Interviewer: The starting design is an antibody Fv aimed at small ribosomal subunit protein bS18.

The target sequence is: MARYFRRRKFCRFTAEGVQEIDYKDIATLKNYITESGKIVPSRITGTRAKYQRQLRRAIKRARYLSLLPYTDRHQ

The starting design is: VH: QVQLQESGAGLVKPSETLSLTCGVAGGSISSYWWSWIRQPPGKGLEWIGEINSGVGINYNPSLKSRVTISVDTSKSQFSLKLSSVTAADTAVYYCARNMILDSGGWVIDYWGQGTLVTVSS VL: DIQMTQSPSILSASVGDRVTITCRASQSVSKDVAWYQQKPGKAPTLVIYDASKLQSGVPSRFSGTESGTEFTLTISSLQPDDFATYYCQQYLYVPLTFGQGTKLEIK

Backbone model:
Amino acid sequence: MARYFRRRKFCRFTAEGVQEIDYKDIATLKNYITESGKIVPSRITGTRAKYQRQLRRAIKRARYLSLLPYTDRHQ
Amino acid sequence: QVQLQESGAGLVKPSETLSLTCGVAGGSISSYWWSWIRQPPGKGLEWIGEINSGVGINYNPSLKSRVTISVDTSKSQFSLKLSSVTAADTAVYYCARNMILDSGGWVIDYWGQGTLVTVSS
Amino acid sequence: DIQMTQSPSILSASVGDRVTITCRASQSVSKDVAWYQQKPGKAPTLVIYDASKLQSGVPSRFSGTESGTEFTLTISSLQPDDFATYYCQQYLYVPLTFGQGTKLEIK
Repeated sequence: MARYFRRRKFCRFTAEGVQEIDYKDIATLKNYITESGKIVPSRITGTRAKYQRQLRRAIKRARYLSLLPYTDRHQ
Repeated sequence: QVQLQESGAGLVKPSETLSLTCGVAGGSISSYWWSWIRQPPGKGLEWIGEINSGVGINYNPSLKSRVTISVDTSKSQFSLKLSSVTAADTAVYYCARNMILDSGGWVIDYWGQGTLVTVSS
Repeated sequence: DIQMTQSPSILSASVGDRVTITCRASQSVSKDVAWYQQKPGKAPTLVIYDASKLQSGVPSRFSGTESGTEFTLTISSLQPDDFATYYCQQYLYVPLTFGQGTKLEIK
């Protein structure tokens, strides 16, 4: 049995039975934005394709409405 | 601006459970990965584990049988419990926040000030 | 466990010196390596992540490089504030592991 393995994560939206990702839920969205402000790819988070599309739209909407900054890196 | 503060008993008897809480202010506890790390006096750093509420938990396999990390979102706190302690568990315990990287990993970018826990009879 | 082996254990240097600290991983960890600075009685602080990226607020005299499983931290012109203990860490595999540390002392 290997003593080391990749850090685990899974699709939270599937596990929680989420119907639609809420662009106003900033805390959730921040888990999917990198230090430079990029949207984290689904292969990294395990997010299913349908949720990834919703997530991308929700993040873009939150930024357009000034609810979410474009970058966290310098602040 | 996030602030992290470790709290809990500084003295724990052998065979009992070490219990620490990290208070998180100035940020959302459900937004990030949160870690526990320890450092025996005068020695190096040992990663204990990490949690992201509702997303995942990872534990150091050497401690997994004795360690529990949990989150209380209503109190904006995450906690460490380490059971069956011995003198080898004496260390400064740090809580920490991780940032998500463009590369897809996450790395500790901010540490609490640390709290010494001594295991002694 | 992935072993991170630092060298040297202790490094004596003078203000203005160029210093290099080396960390070798026991197997490939990609570029998932960070460097932390720790001053006595204080928590560590992040200096370098992803092998070569400088953390916000860290002076540009700090740099990191990677070649295979060998990682370096370089300070191009040592300042008084830089005397501390430095740790490398891999964060690709569980358990996350730190090097044993390098104490950078004033000569």

How does it sit on the target?

Designer: It has no reliable placement, so I can't assign it any contacts. All structures and changes in binding here come from computation, not measurement. Residues are numbered sequentially along each chain, with VH and VL marking the binder's heavy and light chains. Each trial is compared with the reference, the best design so far.

Interviewer: What does VH Gly105Ser, in CDR-H3, do?

Designer: It is predicted to be harmless but no help, so it isn't kept. Where glycine has no side chain, serine offers a hydroxyl, and it hydrogen bonds to target Arg7. That contact brings no evident gain.

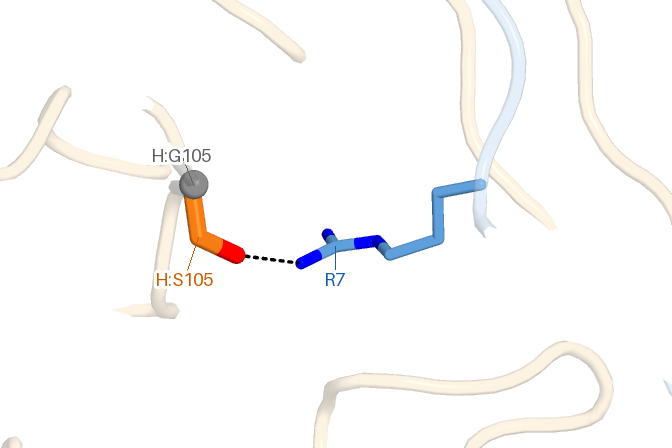
VH Gly105Ser beside target Arg7, with the old side chain in gray, the new one in orange and the target in blue. Each close-up shows one of several predicted models, with close polar atoms joined by dashes; a bond that most other predictions lack is treated as absent in the text.

Interviewer: How about VH Ser31His in CDR-H1, VH Ile100Trp in CDR-H3 and VL Leu92Gly in CDR-L3?

Designer: Together they come out behind in the prediction. Two positions gain rings and the third loses its side chain, but neither design has a trustworthy pose, and I can't single out a swap.

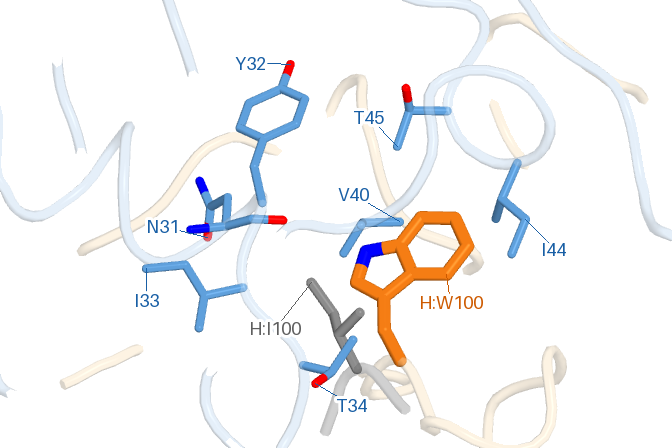
VH Ile100Trp with nearby target residues, including Asn31, Tyr32 and Ile44.

Interviewer: And VH Gly104Arg, in CDR-H3?

Designer: That is expected to be a weaker binder. A long, positive side chain replaces flexible glycine, which might suit an arginine-rich target poorly, though there are no dependable contacts to confirm it.

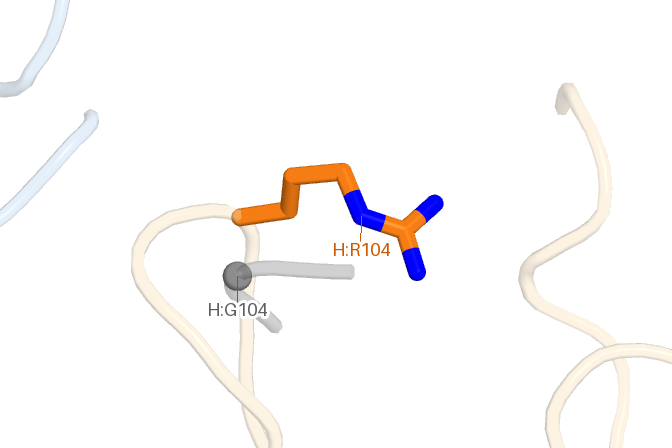
VH Gly104Arg, with the old binder laid onto the new pose and no target residue close enough to draw.

Interviewer: What happens with VH Glu50Trp in CDR-H2, plus VL Tyr91Gln and VL Leu96Glu in CDR-L3?

Designer: The combination is predicted to be harmful. It rearranges both charge and bulk across two loops, and the pose stays too uncertain to show which matters.

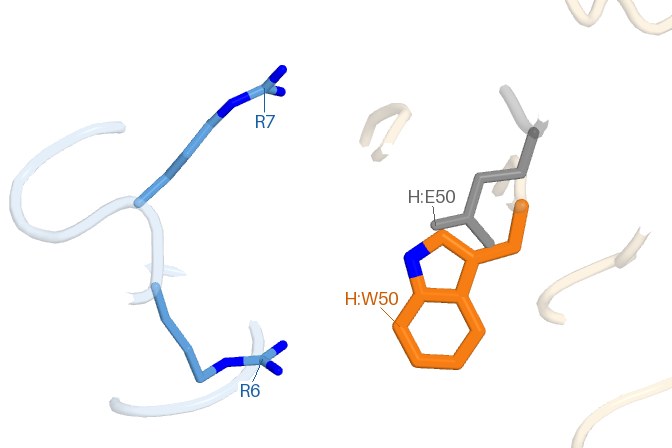
VH Glu50Trp near target Arg6 and Arg7.

Interviewer: What about VH Glu50Arg alone?

Designer: It comes out behind in the prediction too. Both trials at this position remove a negative charge, so the basic target may favor an acid here. Without a settled pose, that is only an inference.

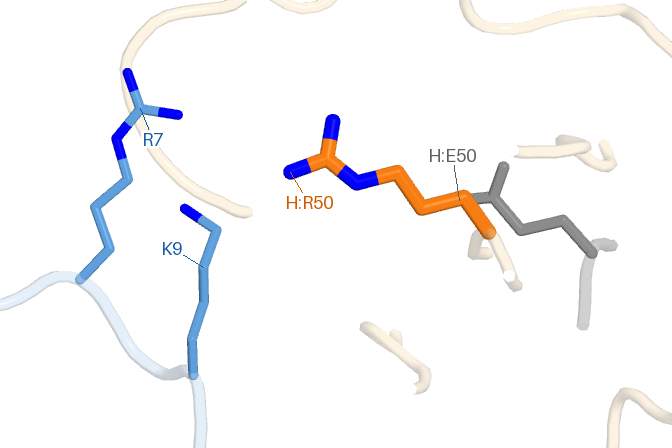
VH Glu50Arg near target Arg7 and Lys9.

Interviewer: How does VH Val55Tyr, also in CDR-H2, fare?

Designer: The prediction puts it about level with the reference, so valine stays. The larger, aromatic side chain leaves the binder's placement unresolved.

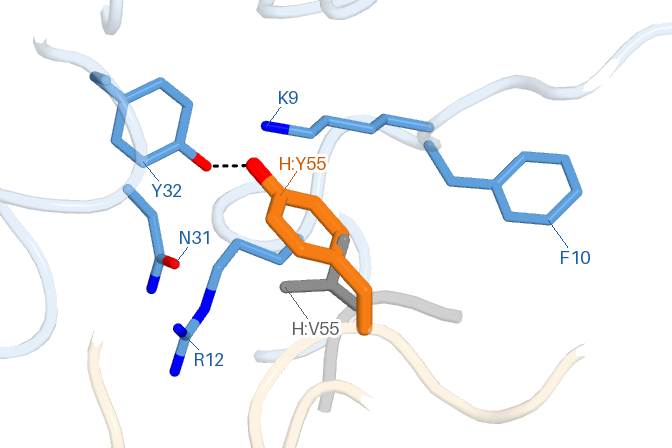
VH Val55Tyr with target residues including Lys9, Phe10 and Arg12.

Interviewer: And VH Ser28Asp, in CDR-H1?

Designer: It is expected to bind about as well as the reference and isn't kept. No clear pose emerges, and extra negative charge here seems not to be enough.

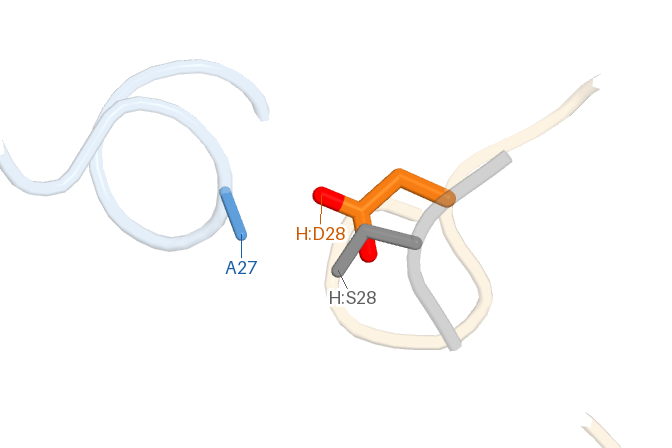
VH Ser28Asp beside target Ala27.

Interviewer: Suppose VH Glu50Asp and VH Ile100Tyr come with VL Tyr93Asp, in CDR-L3?

Designer: That variant is expected to be a weaker binder, so the starting design remains the reference. VH position 50 keeps its charge on a shorter side chain, while CDR-H3 gains a ring and CDR-L3 loses one. No reliable contacts explain the result.

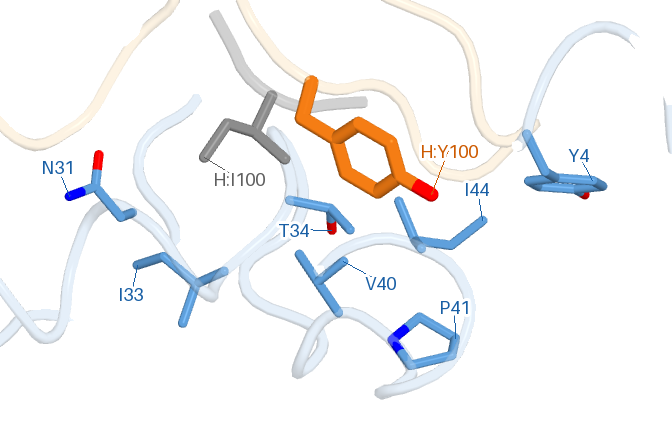
VH Ile100Tyr with target residues including Tyr4, Asn31 and Ile44.

Interviewer: What comes of VH Asn52Arg in CDR-H2, with VH Gly105Ser and VH Trp106Arg in CDR-H3?

Designer: This trial comes out far ahead in the prediction, and all three swaps enter the new reference. The binder now has a defined pose. VH Arg106 lies against target Arg7 and Phe10, hydrogen bonds through its own backbone to that arginine, and also bonds to the backbone of target Arg8. Arginine's long carbon stem and polar tip suit this mix, although its charge sits close to the like charge of target Arg7.

VH Ser105 only grazes target Lys9, and VH Arg52 makes no consistent contact. It is tempting to credit VH Arg106, but the swaps arrive together. We know only that the serine alone brings no predicted gain.

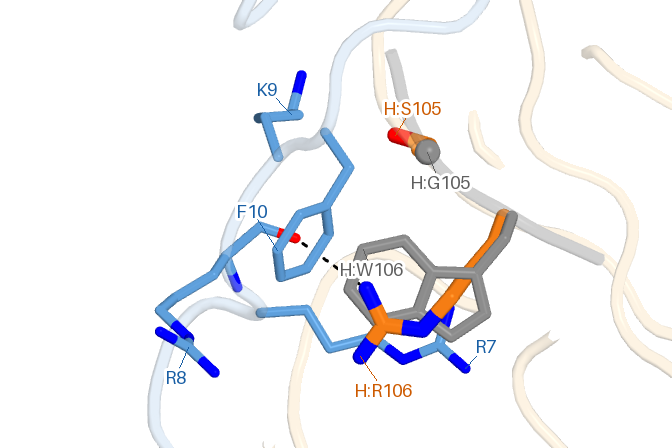
VH Trp106Arg and VH Gly105Ser with target Arg7, Arg8, Lys9 and Phe10, the old binder laid onto the new pose.

Interviewer: From that reference, what does VH Arg106Pro do?

Designer: It is predicted to be very harmful, and the pose becomes uncertain again. Proline lacks arginine's reach across target Arg7 and Phe10. It also constrains the backbone and has no amide hydrogen to donate, so it may spoil both the packing and the backbone bond.

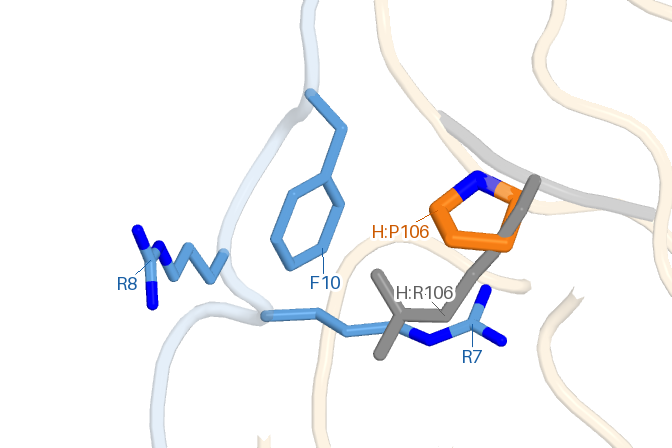
VH Arg106Pro with target Arg7, Arg8 and Phe10.

Interviewer: Take VH Trp33Tyr in CDR-H1, VH Asp102Gln in CDR-H3 and VL Val94Leu in CDR-L3. What follows?

Designer: They fall far behind in the prediction, with no dependable pose. In the reference, VH Trp33 rests on target Phe10, and VL Val94 touches target Phe5 and Arg7, pairing backbones with the former. VH Asp102 forms a salt bridge with target Arg12 and hydrogen bonds to target Asn31 and Tyr32. Neutral glutamine cannot keep a salt bridge, which is a plausible cost, but the smaller ring or longer leucine could also contribute.

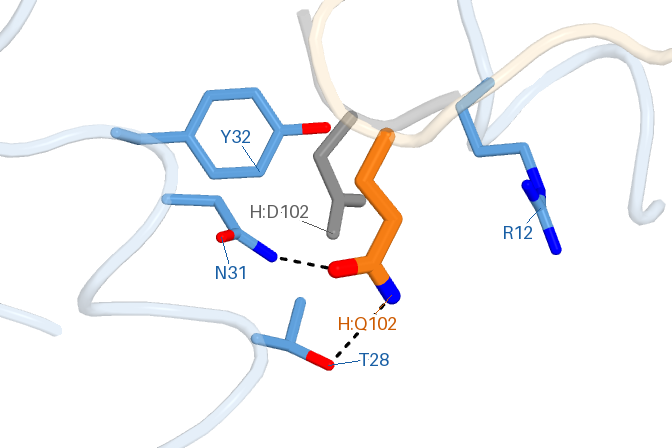
VH Asp102Gln with target Arg12, Thr28, Asn31 and Tyr32.

Interviewer: What about VH Val55Ala, with VH Ser103Asp and VH Arg106Tyr in CDR-H3?

Designer: This is expected to be a much weaker binder, and its placement is unclear. In the reference, VH Val55 and VH Arg106 both lean on target Phe10, while the backbone of VH Ser103 bonds to target Lys9. Alanine offers less surface, tyrosine is stiffer than arginine, and aspartate adds charge. This trial can't separate those effects.

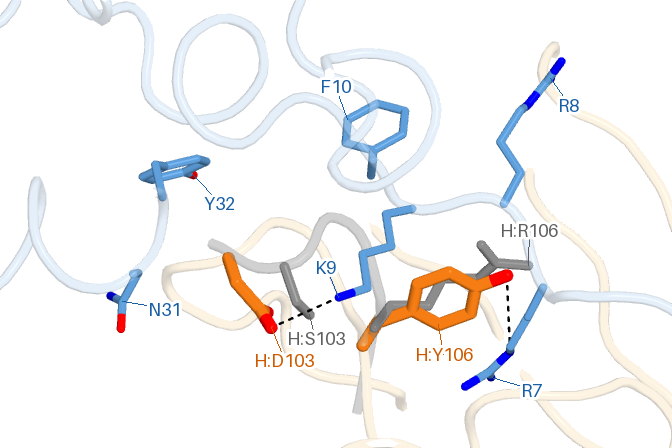
VH Arg106Tyr and VH Ser103Asp with target Arg7 through Phe10, Asn31 and Tyr32.

Interviewer: How does VH Glu50Tyr fare?

Designer: The swap is predicted to be very harmful. The reference glutamate makes a salt bridge with target Arg7, which tyrosine cannot replace, and the variant has no convincing pose. A need for a well-placed acid would fit the earlier tryptophan and arginine results. Aspartate might be too short, though its trial includes other swaps.

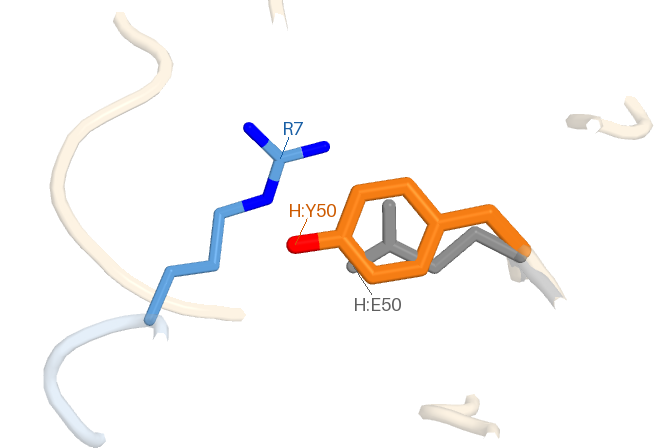
VH Glu50Tyr beside target Arg7, with the variant laid onto the earlier design's pose.

Interviewer: And VH Ser103Asp by itself?

Designer: It comes out far behind in the prediction, so this swap is damaging even without its earlier partners. An acid near target Lys9 sounds attractive, but serine makes that contact through its backbone, and with aspartate the pose is no longer clear. Perhaps this stretch of loop accommodates only a small, neutral side chain.

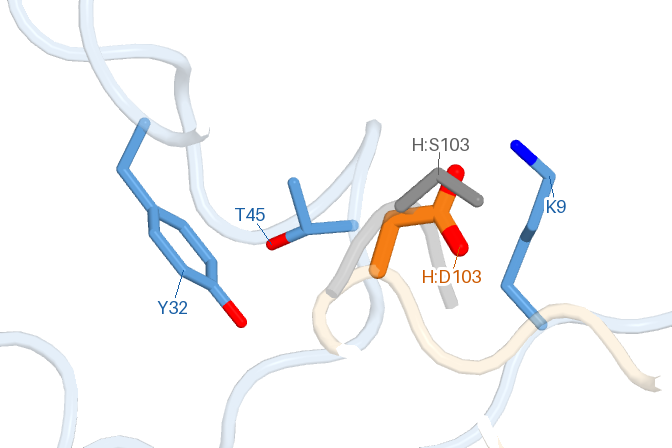
VH Ser103Asp with target Lys9, Tyr32 and Thr45, the variant laid onto the earlier design's pose.

Interviewer: What does VH Asn98Leu, in CDR-H3, do?

Designer: It is predicted to be helpful and joins the reference. Asparagine hydrogen bonds to target Arg7, whereas leucine, similar in size but nonpolar, only brushes it. The contacts don't explain the gain. Leucine might support the loop's shape better, but that is a guess.

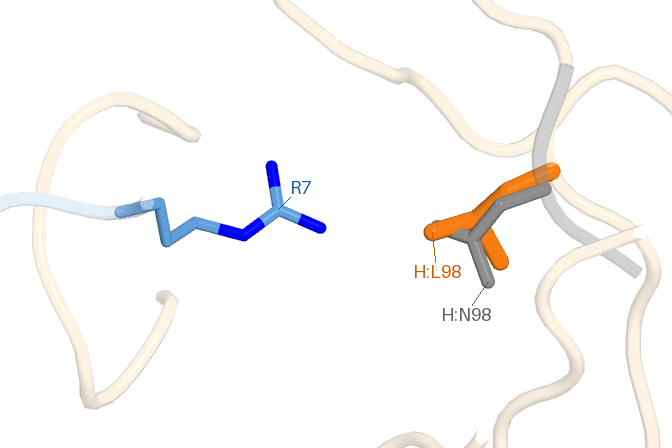
VH Asn98Leu beside target Arg7.

Interviewer: And VH Arg106Met?

Designer: That is predicted to be harmless, with no real gain, so arginine stays. Methionine keeps the backbone bond to target Arg7 and the packing against target Arg7 and Phe10. It gives up the bond to target Arg8 but also removes the pairing of like charges. Those changes may offset each other, and a long, flexible side chain seems to matter more than charge.

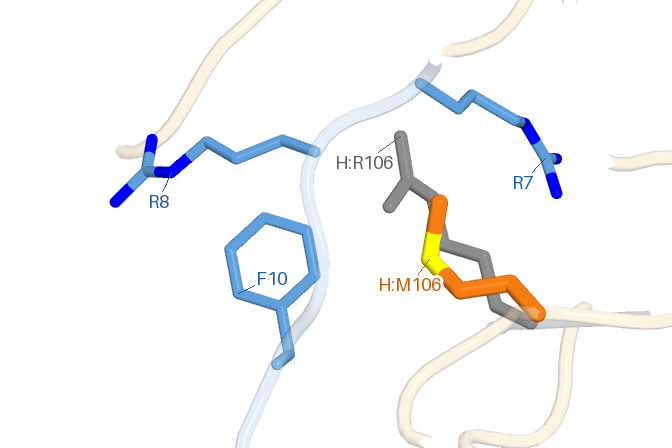
VH Arg106Met with target Arg7, Arg8 and Phe10.

Interviewer: What about VH Ser103Val with VL Gln27Leu, in CDR-L1, and VL Val94Leu?

Designer: The set lands far behind in the prediction and is dropped. VH Val103 trades serine's bond to target Lys9 for packing against target Asn31, Tyr32 and Thr45, plus a backbone bond to that tyrosine. VL Leu27 still touches target Tyr4 but loses glutamine's hydrogen bond to it. VL Leu94 keeps its backbone bond to target Phe5 and its contact with target Arg7, yet no longer packs against the phenylalanine. The unchanged VL Pro95 also loses target Tyr4. A looser hold on the target's N-terminal segment may outweigh the new contacts, though no single swap can be blamed.

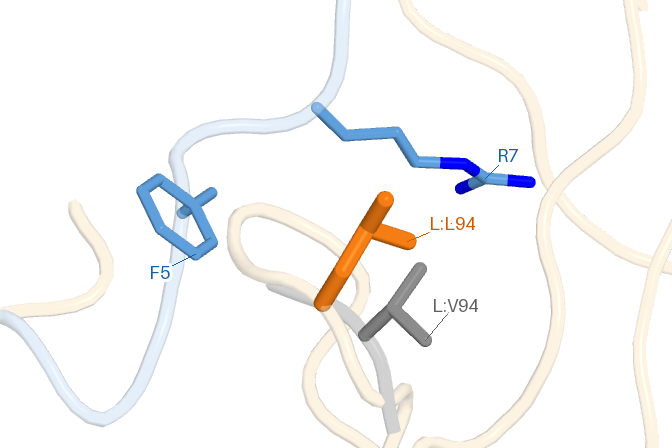
VL Val94Leu with target Phe5 and Arg7.

Interviewer: Which design is best overall?

Designer: The one carrying VH Asn52Arg, Asn98Leu, Gly105Ser and Trp106Arg, with VL unchanged. It is expected to be a much stronger binder than the start, and confidence in its modelled interface is moderate.

Its sequence is: VH: QVQLQESGAGLVKPSETLSLTCGVAGGSISSYWWSWIRQPPGKGLEWIGEIRSGVGINYNPSLKSRVTISVDTSKSQFSLKLSSVTAADTAVYYCARLMILDSGSRVIDYWGQGTLVTVSS VL: DIQMTQSPSILSASVGDRVTITCRASQSVSKDVAWYQQKPGKAPTLVIYDASKLQSGVPSRFSGTESGTEFTLTISSLQPDDFATYYCQQYLYVPLTFGQGTKLEIK

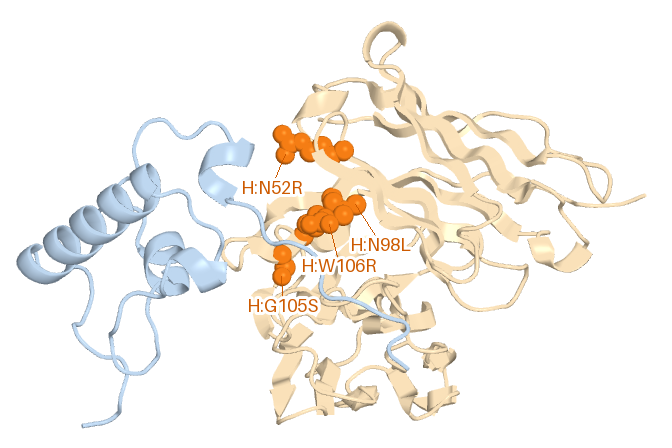
The whole final complex, with the target in pale blue, the binder in pale orange and side chains that differ from the start as orange spheres.

Interviewer: So what does this target want from a binder?

Designer: The predictions favor holding the target's loop from Tyr4 to Phe10 through backbone hydrogen bonds and nonpolar packing. VL Tyr91, Leu92 and Val94 supply backbone bonds, as do VH Ser103, Gly104 and Arg106. VL Ile2, Gln27, Tyr93 and Pro95 gather around target Tyr4, while VH Trp33, Val55 and Ile100 meet target Phe10.

They also favor acids at particular sites: VH Glu50 facing target Arg7 and, though no trial isolates it, VH Asp102 facing target Arg12. VH position 106 does best with a long, flexible side chain, either arginine or methionine. Small, neutral serine is preferred at VH position 103, and leucine over asparagine at VH position 98.

They argue against proline at VH position 106, arginine at VH position 104 and replacing VH Glu50. They also warn against adding acids merely because the target is basic: aspartate gains nothing at VH position 28 and is predicted to be very harmful at VH position 103.